Side-chain edits in a minibinder against a bacterial plasmid stabilization protein

A tyrosine one residue from the end of the chain marks the binding site on the target, a bacterial plasmid stabilization protein. The binding effects described here, like the structures behind them, are predicted by computation and have not been measured.

Target sequence: MDYKIEIKKSAQKELKNLPNKELKRVIEKISSLATNPRPTECKKLSGDEKYRVRIGNYRILYSIEDNILTIFIIKVGHRKNVYE

Starting binder, 94 residues: QSEEELDALYEAAVHAFARFIVYLIDNGASIEFIERLIRTFVEGNVGDWGMMDISDFGEQLLESDNPRYREVGRRVERVREDKVRREDARRRQQ

That tyrosine, Tyr83, and its neighbour Val82 lie against binder helices 1 and 3. Helix 3 also crosses the target's strands, where Leu61 sits among lysines and arginines, while helix 4 follows the target loop from Lys43 to Asp48. Each mutant is made from the running best, initially the starting binder, and compared with it. All edited residues belong to the binder.

(1) With Arg19→Lys, Met52→Leu and Leu61→Asp, the modelled interaction gets much weaker. Binder Arg19 and Leu61 originally rest against target Tyr83, and Met52 against target Leu45, Arg52, Arg59 and Leu61. The mutant cannot be placed reliably, so its contacts are unknown. Putting a charge into a hydrophobic contact is a plausible cause, though no edit is isolated.

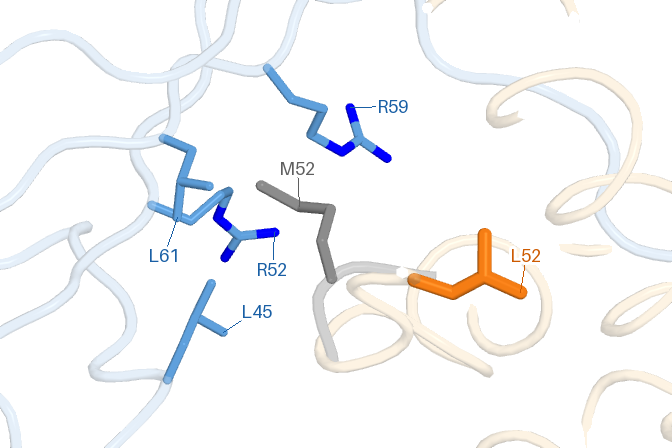
Met52→Leu laid onto the earlier design's pose, with the old side chain gray, the new one orange, and target Leu45, Arg52, Arg59 and Leu61 blue. In every panel, a dashed line is a polar contact in that particular model; a bond that most other predictions lack is treated as absent in the text.

(2) Trp49→Tyr, in helix 3, leaves the modelled interaction about the same. The smaller ring still touches target Leu61 and Lys75 and exchanges Gly77 for Ile74, suggesting that either aromatic serves similarly. The starting binder remains the running best.

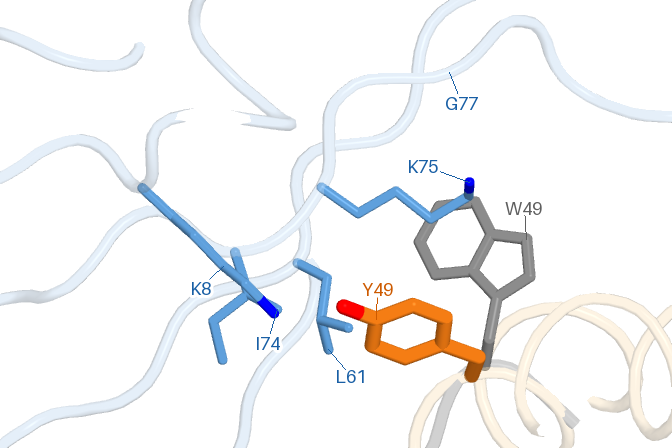
Trp49→Tyr with target Leu61, Ile74, Lys75 and Gly77.

(3) The modelled interaction gets weaker with Glu77→Phe in helix 4. The glutamate forms a salt bridge with target Lys43, which the ring only grazes. The lost charge pair probably explains the decline.

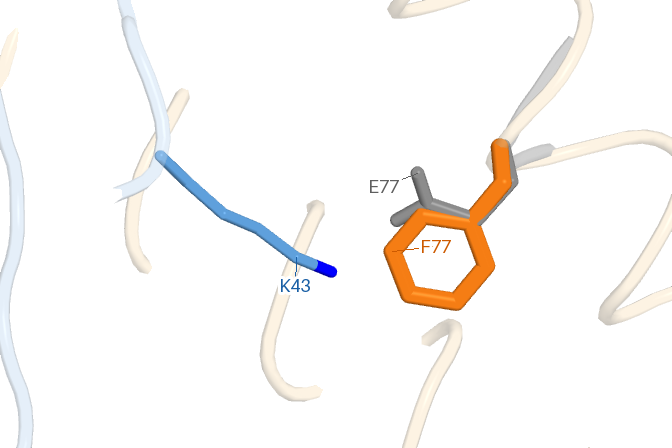
Glu77→Phe beside target Lys43.

(4) Arg91→Thr makes little difference to the modelled interaction. Threonine gives up a hydrogen bond to the backbone of target Gly47 and a salt bridge with target Asp48, so these contacts at the end of helix 4 appear dispensable.

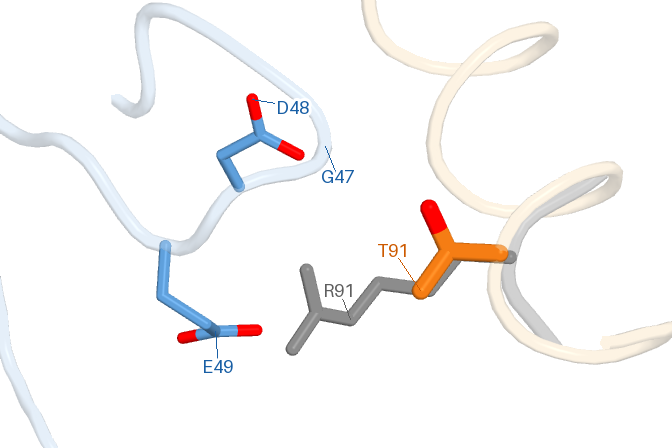
Arg91→Thr near target Gly47, Asp48 and Glu49.

(5) Glu3→Asp, Met51→Trp and Asp88→Met together leave the modelled interaction essentially unchanged. Binder positions 3 and 51 have little target contact before or after. Met88 lies against target Lys44 in place of a salt bridge, an exchange tolerated in this combination.

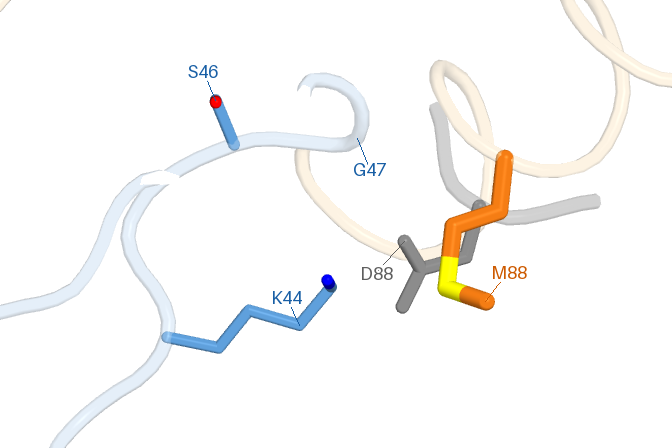
Asp88→Met with target Lys44, Ser46 and Gly47.

(6) With Trp49→Val, the modelled interaction gets much stronger. Of the tryptophan's partners, target Leu61, Lys75 and Gly77, valine keeps only Lys75. Binder Glu11 and Met52 now reach that lysine too, and binder Asp56 pairs with target Arg52. Since tyrosine gave no gain, a compact side chain may let helix 3 settle better than a ring does. This mutant becomes the running best.

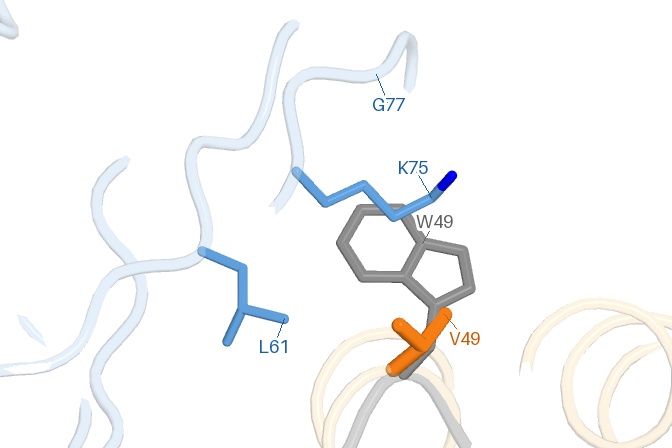
Trp49→Val with target Leu61, Lys75 and Gly77.

(7) Combining Asp48→Ala, Ser55→Val and Tyr69→Arg makes the modelled interaction stronger. Ala48 loses the salt bridge to target Lys50 but still touches that residue and adds target Leu61, a natural partner for a methyl group. Val55, like the serine, makes only glancing contact, and Arg69 largely lets go of target Tyr83. Credit cannot be divided among the edits, and all three pass into the new running best.

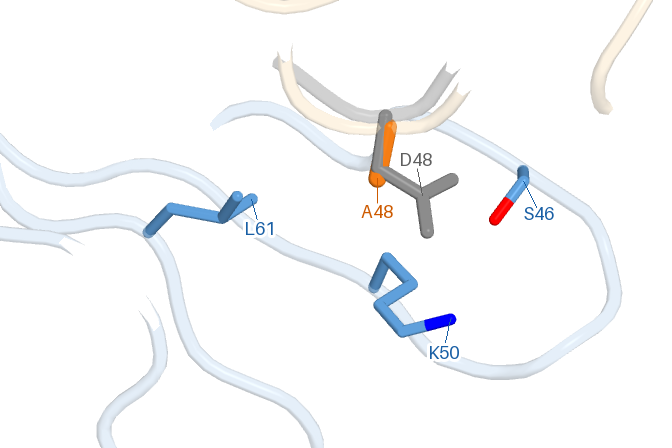
Asp48→Ala with target Ser46, Lys50 and Leu61.

(8) His15→Thr, Glu59→Gln and Glu63→Lys make the modelled interaction much weaker. Thr15 loses the histidine's packing and hydrogen bond at target Val82. Gln59 replaces salt bridges to target Lys43, Arg52 and Arg54 with a hydrogen bond to Arg52. Lys63 puts a positive charge near target Arg54 and Arg79, the glutamate's former partner. Losing acids opposite so basic a surface is the likely cost.

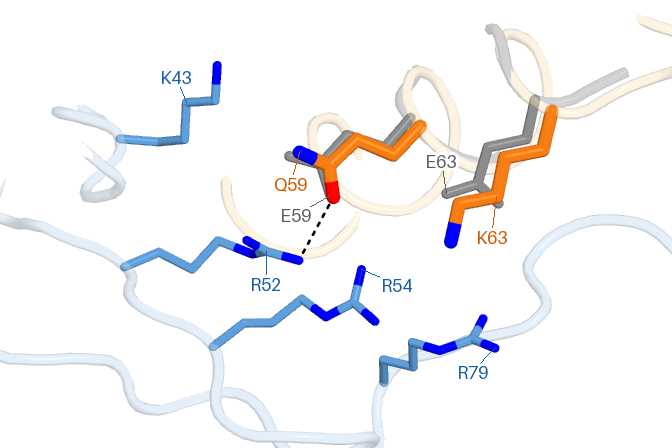
Glu59→Gln and Glu63→Lys facing target Lys43, Arg52, Arg54 and Arg79.

(9) The modelled interaction gets much weaker with His15→Leu, Met52→Tyr and Val84→Tyr. Leu15 touches target Val82 without the hydrogen bond, and Tyr84 trades target Leu45 for Ser46. Tyr52 keeps the methionine's partners and adds hydrogen bonds to the target backbone, but binder Ala48 loses target Leu61 and binder Val49 loses target Lys75. The ring may be crowding its neighbours off the strands.

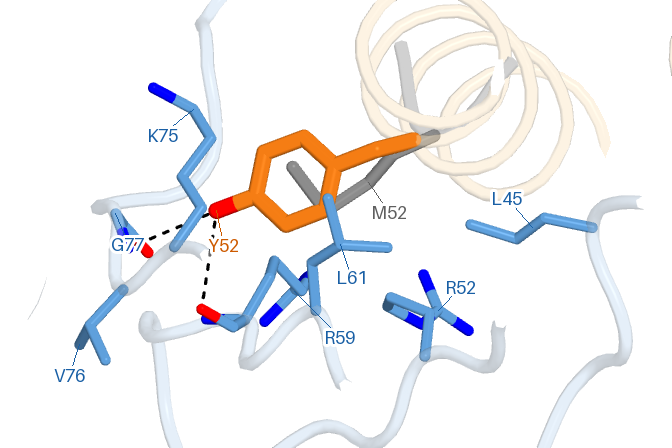
Met52→Tyr among target Leu45, Arg52, Arg59, Leu61, Lys75, Val76 and Gly77.

(10) Under Gly44→Lys, Ala48→Ser and Arg80→Gln, the modelled interaction gets weaker. Binder position 44 stays clear of the target, Ser48 adds a hydrogen bond to target Lys50, and Gln80 keeps the one to the backbone of target Lys44. These contacts do not explain the decline, although binder Glu59 loses its salt bridge to target Lys43.

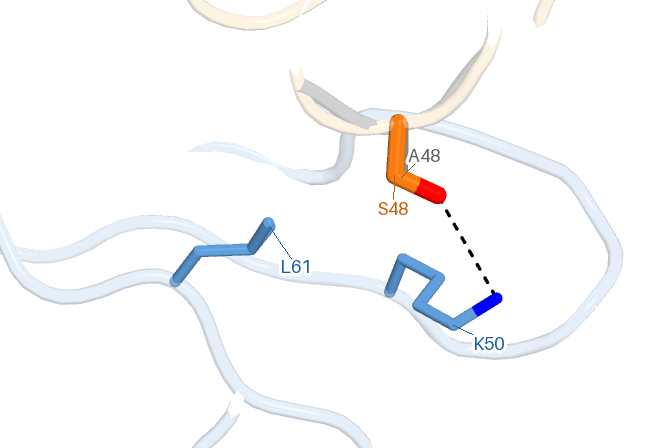
Ala48→Ser beside target Lys50 and Leu61.

(11) Glu11→Asn, Asp56→Leu and Arg91→Lys leave the modelled interaction much weaker. Asn11 drops a salt bridge with target Lys80. Leu56 touches target Arg59, Arg79, Lys80 and Val82 but cannot replace the aspartate's charge pairing with Arg52 and Arg59. Lys91 still bonds to target Gly47, so the lost acids are the likelier cause.

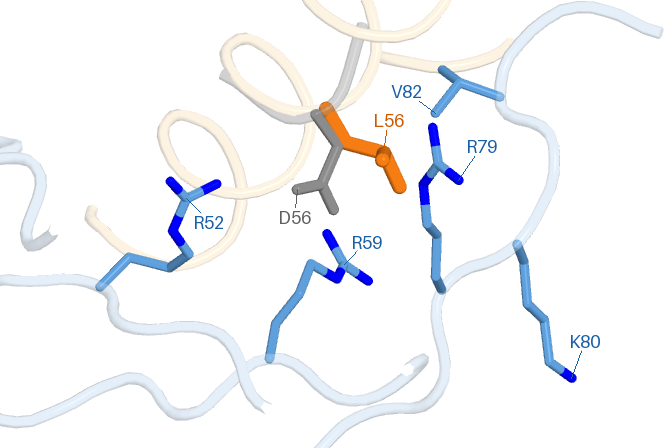
Asp56→Leu with target Arg52, Arg59, Arg79, Lys80 and Val82.

(12) With Ala48→Gly, Lys83→Gln and Val84→Glu, the modelled interaction gets much weaker. Gly48 hardly reaches target Lys50 and Leu61, and Gln83 loses a hydrogen bond to the backbone of target Leu45. Glu84 gains a salt bridge to target Lys44 but also leaves Leu45. The new charge pair apparently cannot offset the combined losses.

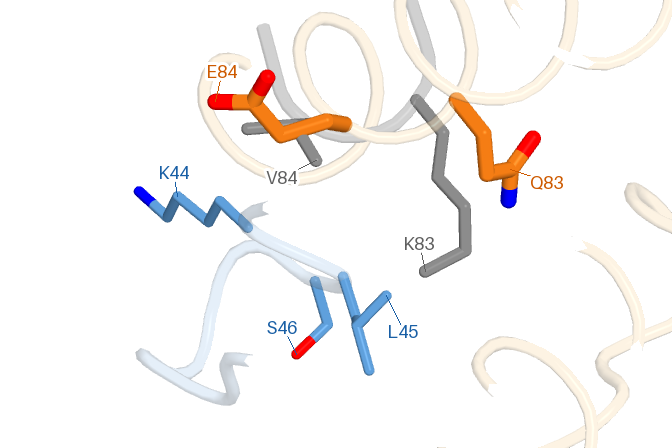
Val84→Glu and Lys83→Gln beside target Lys44, Leu45 and Ser46.

(13) Phe57→Lys, Gln60→Glu and Glu77→Leu make the modelled interaction much weaker. Lys57 abandons the ring's packing on target Val82 and Tyr83, Glu60 loses the glutamine's hydrogen bonds along target Asn81 to Tyr83, and Leu77 cannot pair with target Lys43. The hold on the target's tail loosens, probably because both a hydrophobic ring and an amide donor are gone.

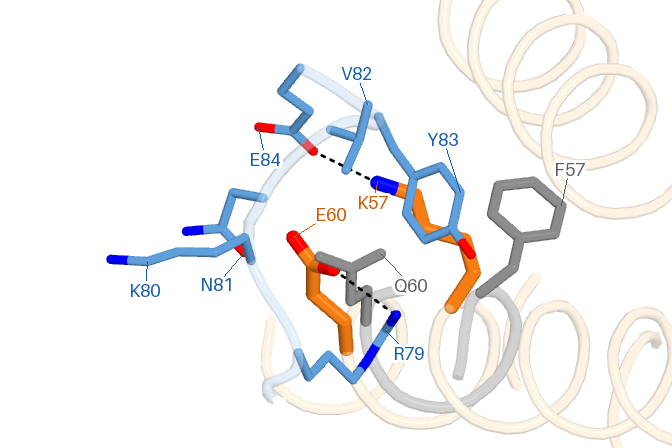
Gln60→Glu and Phe57→Lys along target Arg79 to Glu84.

(14) For Asp53→Asn, Val55→Ser and Val84→Ile, the modelled interaction is much weaker. Ser55 gains a hydrogen bond to target Lys43, and Ile84 adds target Ser46 to the valine's partners, Lys44 and Leu45. Asn53 loses a salt bridge to target Arg59, the clearest local loss, though not an isolated one.

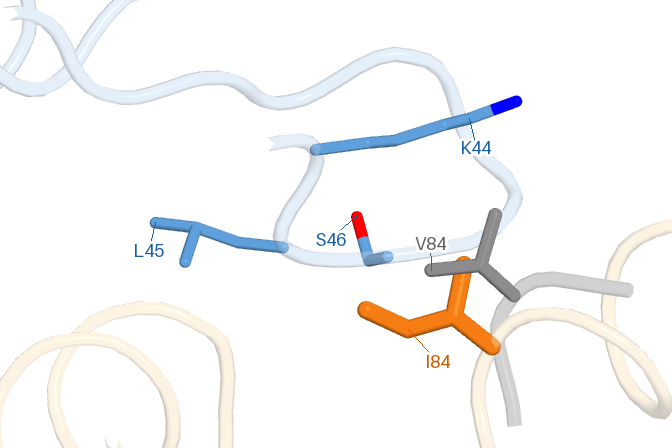
Val84→Ile against target Lys44, Leu45 and Ser46.

(15) The modelled interaction gets much weaker with Arg19→Ser, Glu63→Pro and Glu87→Phe. In the running best, Arg19 only brushes the target's tail, Glu63 pairs with target Arg79, and Glu87 bonds to the backbone of target Gly47. No dependable binding arrangement emerges for the mutant. Both glutamate contacts presumably go, and proline may also distort helix 3.

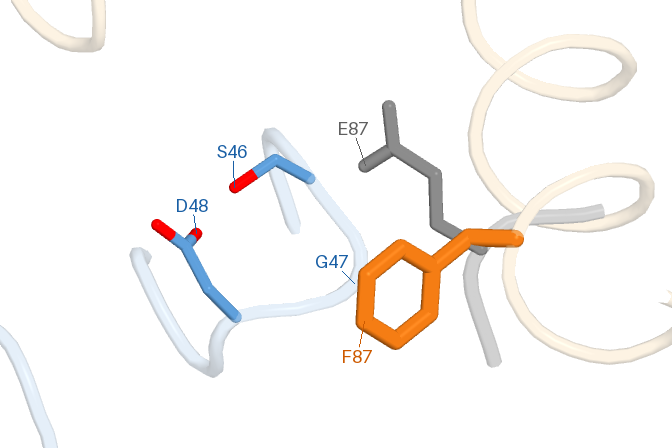
Edit Glu87→Phe near target Ser46, Gly47 and Asp48.

(16) Arg80→Trp alone makes the modelled interaction weaker. The backbone hydrogen bond moves from target Lys44 to Leu45, which the ring also touches. Meanwhile binder Ala48, Met52 and Glu59 lose target Leu61, Lys75 and Lys43, respectively, suggesting that bulk here shifts helix 3.

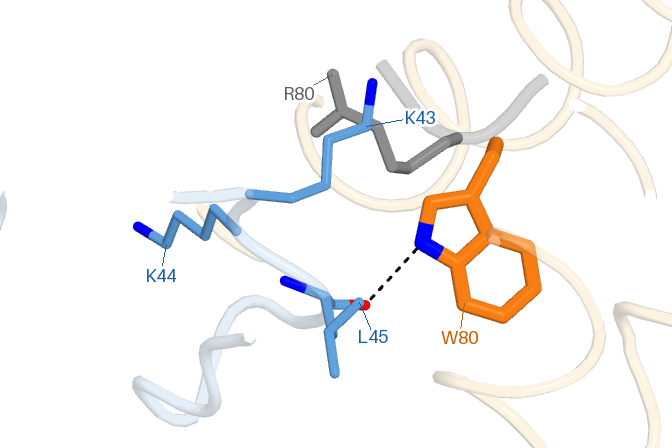
Arg80→Trp beside target Lys43, Lys44 and Leu45.

(17) With Val49→Ile, the modelled interaction gets weaker. Both side chains touch target Lys75, although binder Lys83 loses its hydrogen bond to target Leu45. The local contacts offer no clear explanation, but limited room would fit valine's advantage over the larger residues tried here.

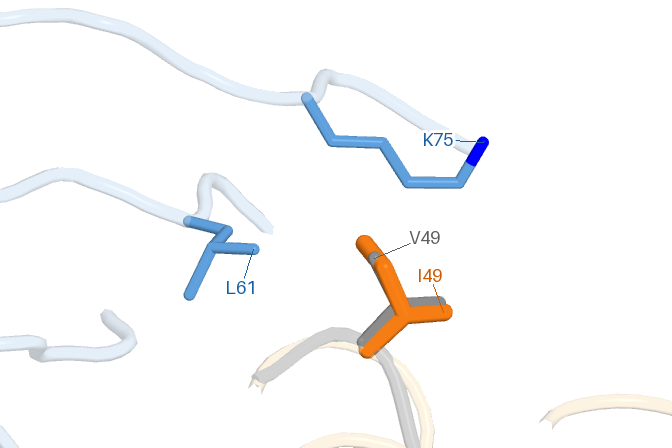
Val49→Ile with target Leu61 and Lys75.

(18) His15→Arg, in helix 1, leaves the modelled interaction about level. Arginine gives up packing and a hydrogen bond at target Val82 and bonds to the backbone of target Asn81, which may compensate. The running best stays in place.

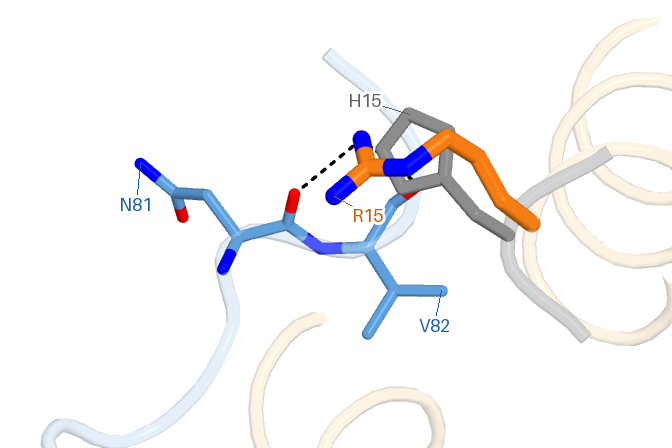
His15→Arg beside target Asn81 and Val82.

(19) The modelled interaction holds roughly steady with Glu59→Asp. The shorter acid keeps the salt bridges to target Lys43, Arg52 and Arg54, so charge seems to matter more than length. The edit is not carried forward.

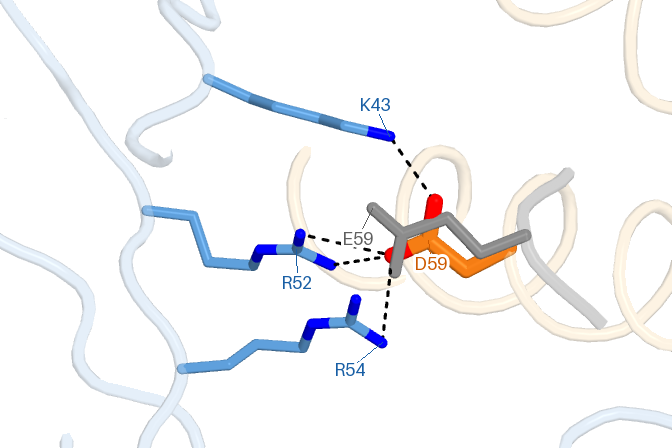
Glu59→Asp facing target Lys43, Arg52 and Arg54.

The best design overall is mutant 7, carrying Asp48→Ala, Trp49→Val, Ser55→Val and Tyr69→Arg. Its modelled interaction is much stronger than the starting binder's, and its interface is predicted with confidence.

Final binder: QSEEELDALYEAAVHAFARFIVYLIDNGASIEFIERLIRTFVEGNVGAVGMMDIVDFGEQLLESDNPRRREVGRRVERVREDKVRREDARRRQQ

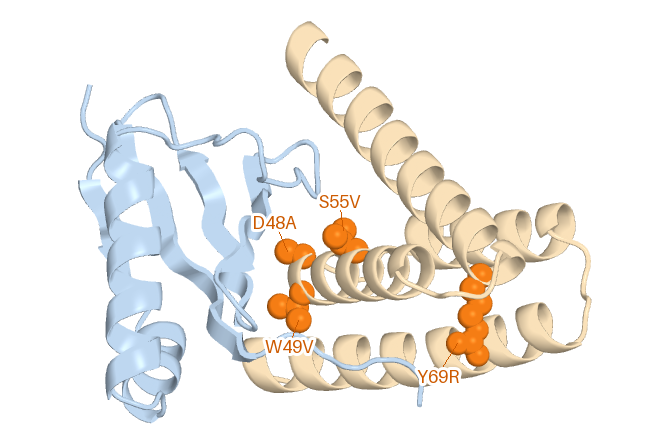
The final complex, with the target pale blue, the binder pale orange, and side chains that differ from the start as orange spheres.

The predictions favor a binder that meets the target's basic residues with acids: binder positions 53 and 56 for Arg59 and Arg52, 59 for Lys43, Arg52 and Arg54, 63 for Arg79, and 77 for Lys43. Only binder positions 59 and 77 were tested singly among these. Opposite target Leu61 and Lys75, they favor compact nonpolar residues, most clearly binder Val49, with Ala48 and a flexible Met52 alongside.

At the target's tail, the favored arrangement has binder Phe57 and Leu61 against Tyr83, binder Gln60 supplying hydrogen bonds, and a donor such as histidine or arginine at binder position 15. Binder Val84 covers target Lys44 and Leu45. These preferences rest largely on combined edits, while binder position 91 appears tolerant. The predictions argue against removing the acids, putting charges into the hydrophobic contacts, or adding bulk at binder positions 49 and 80.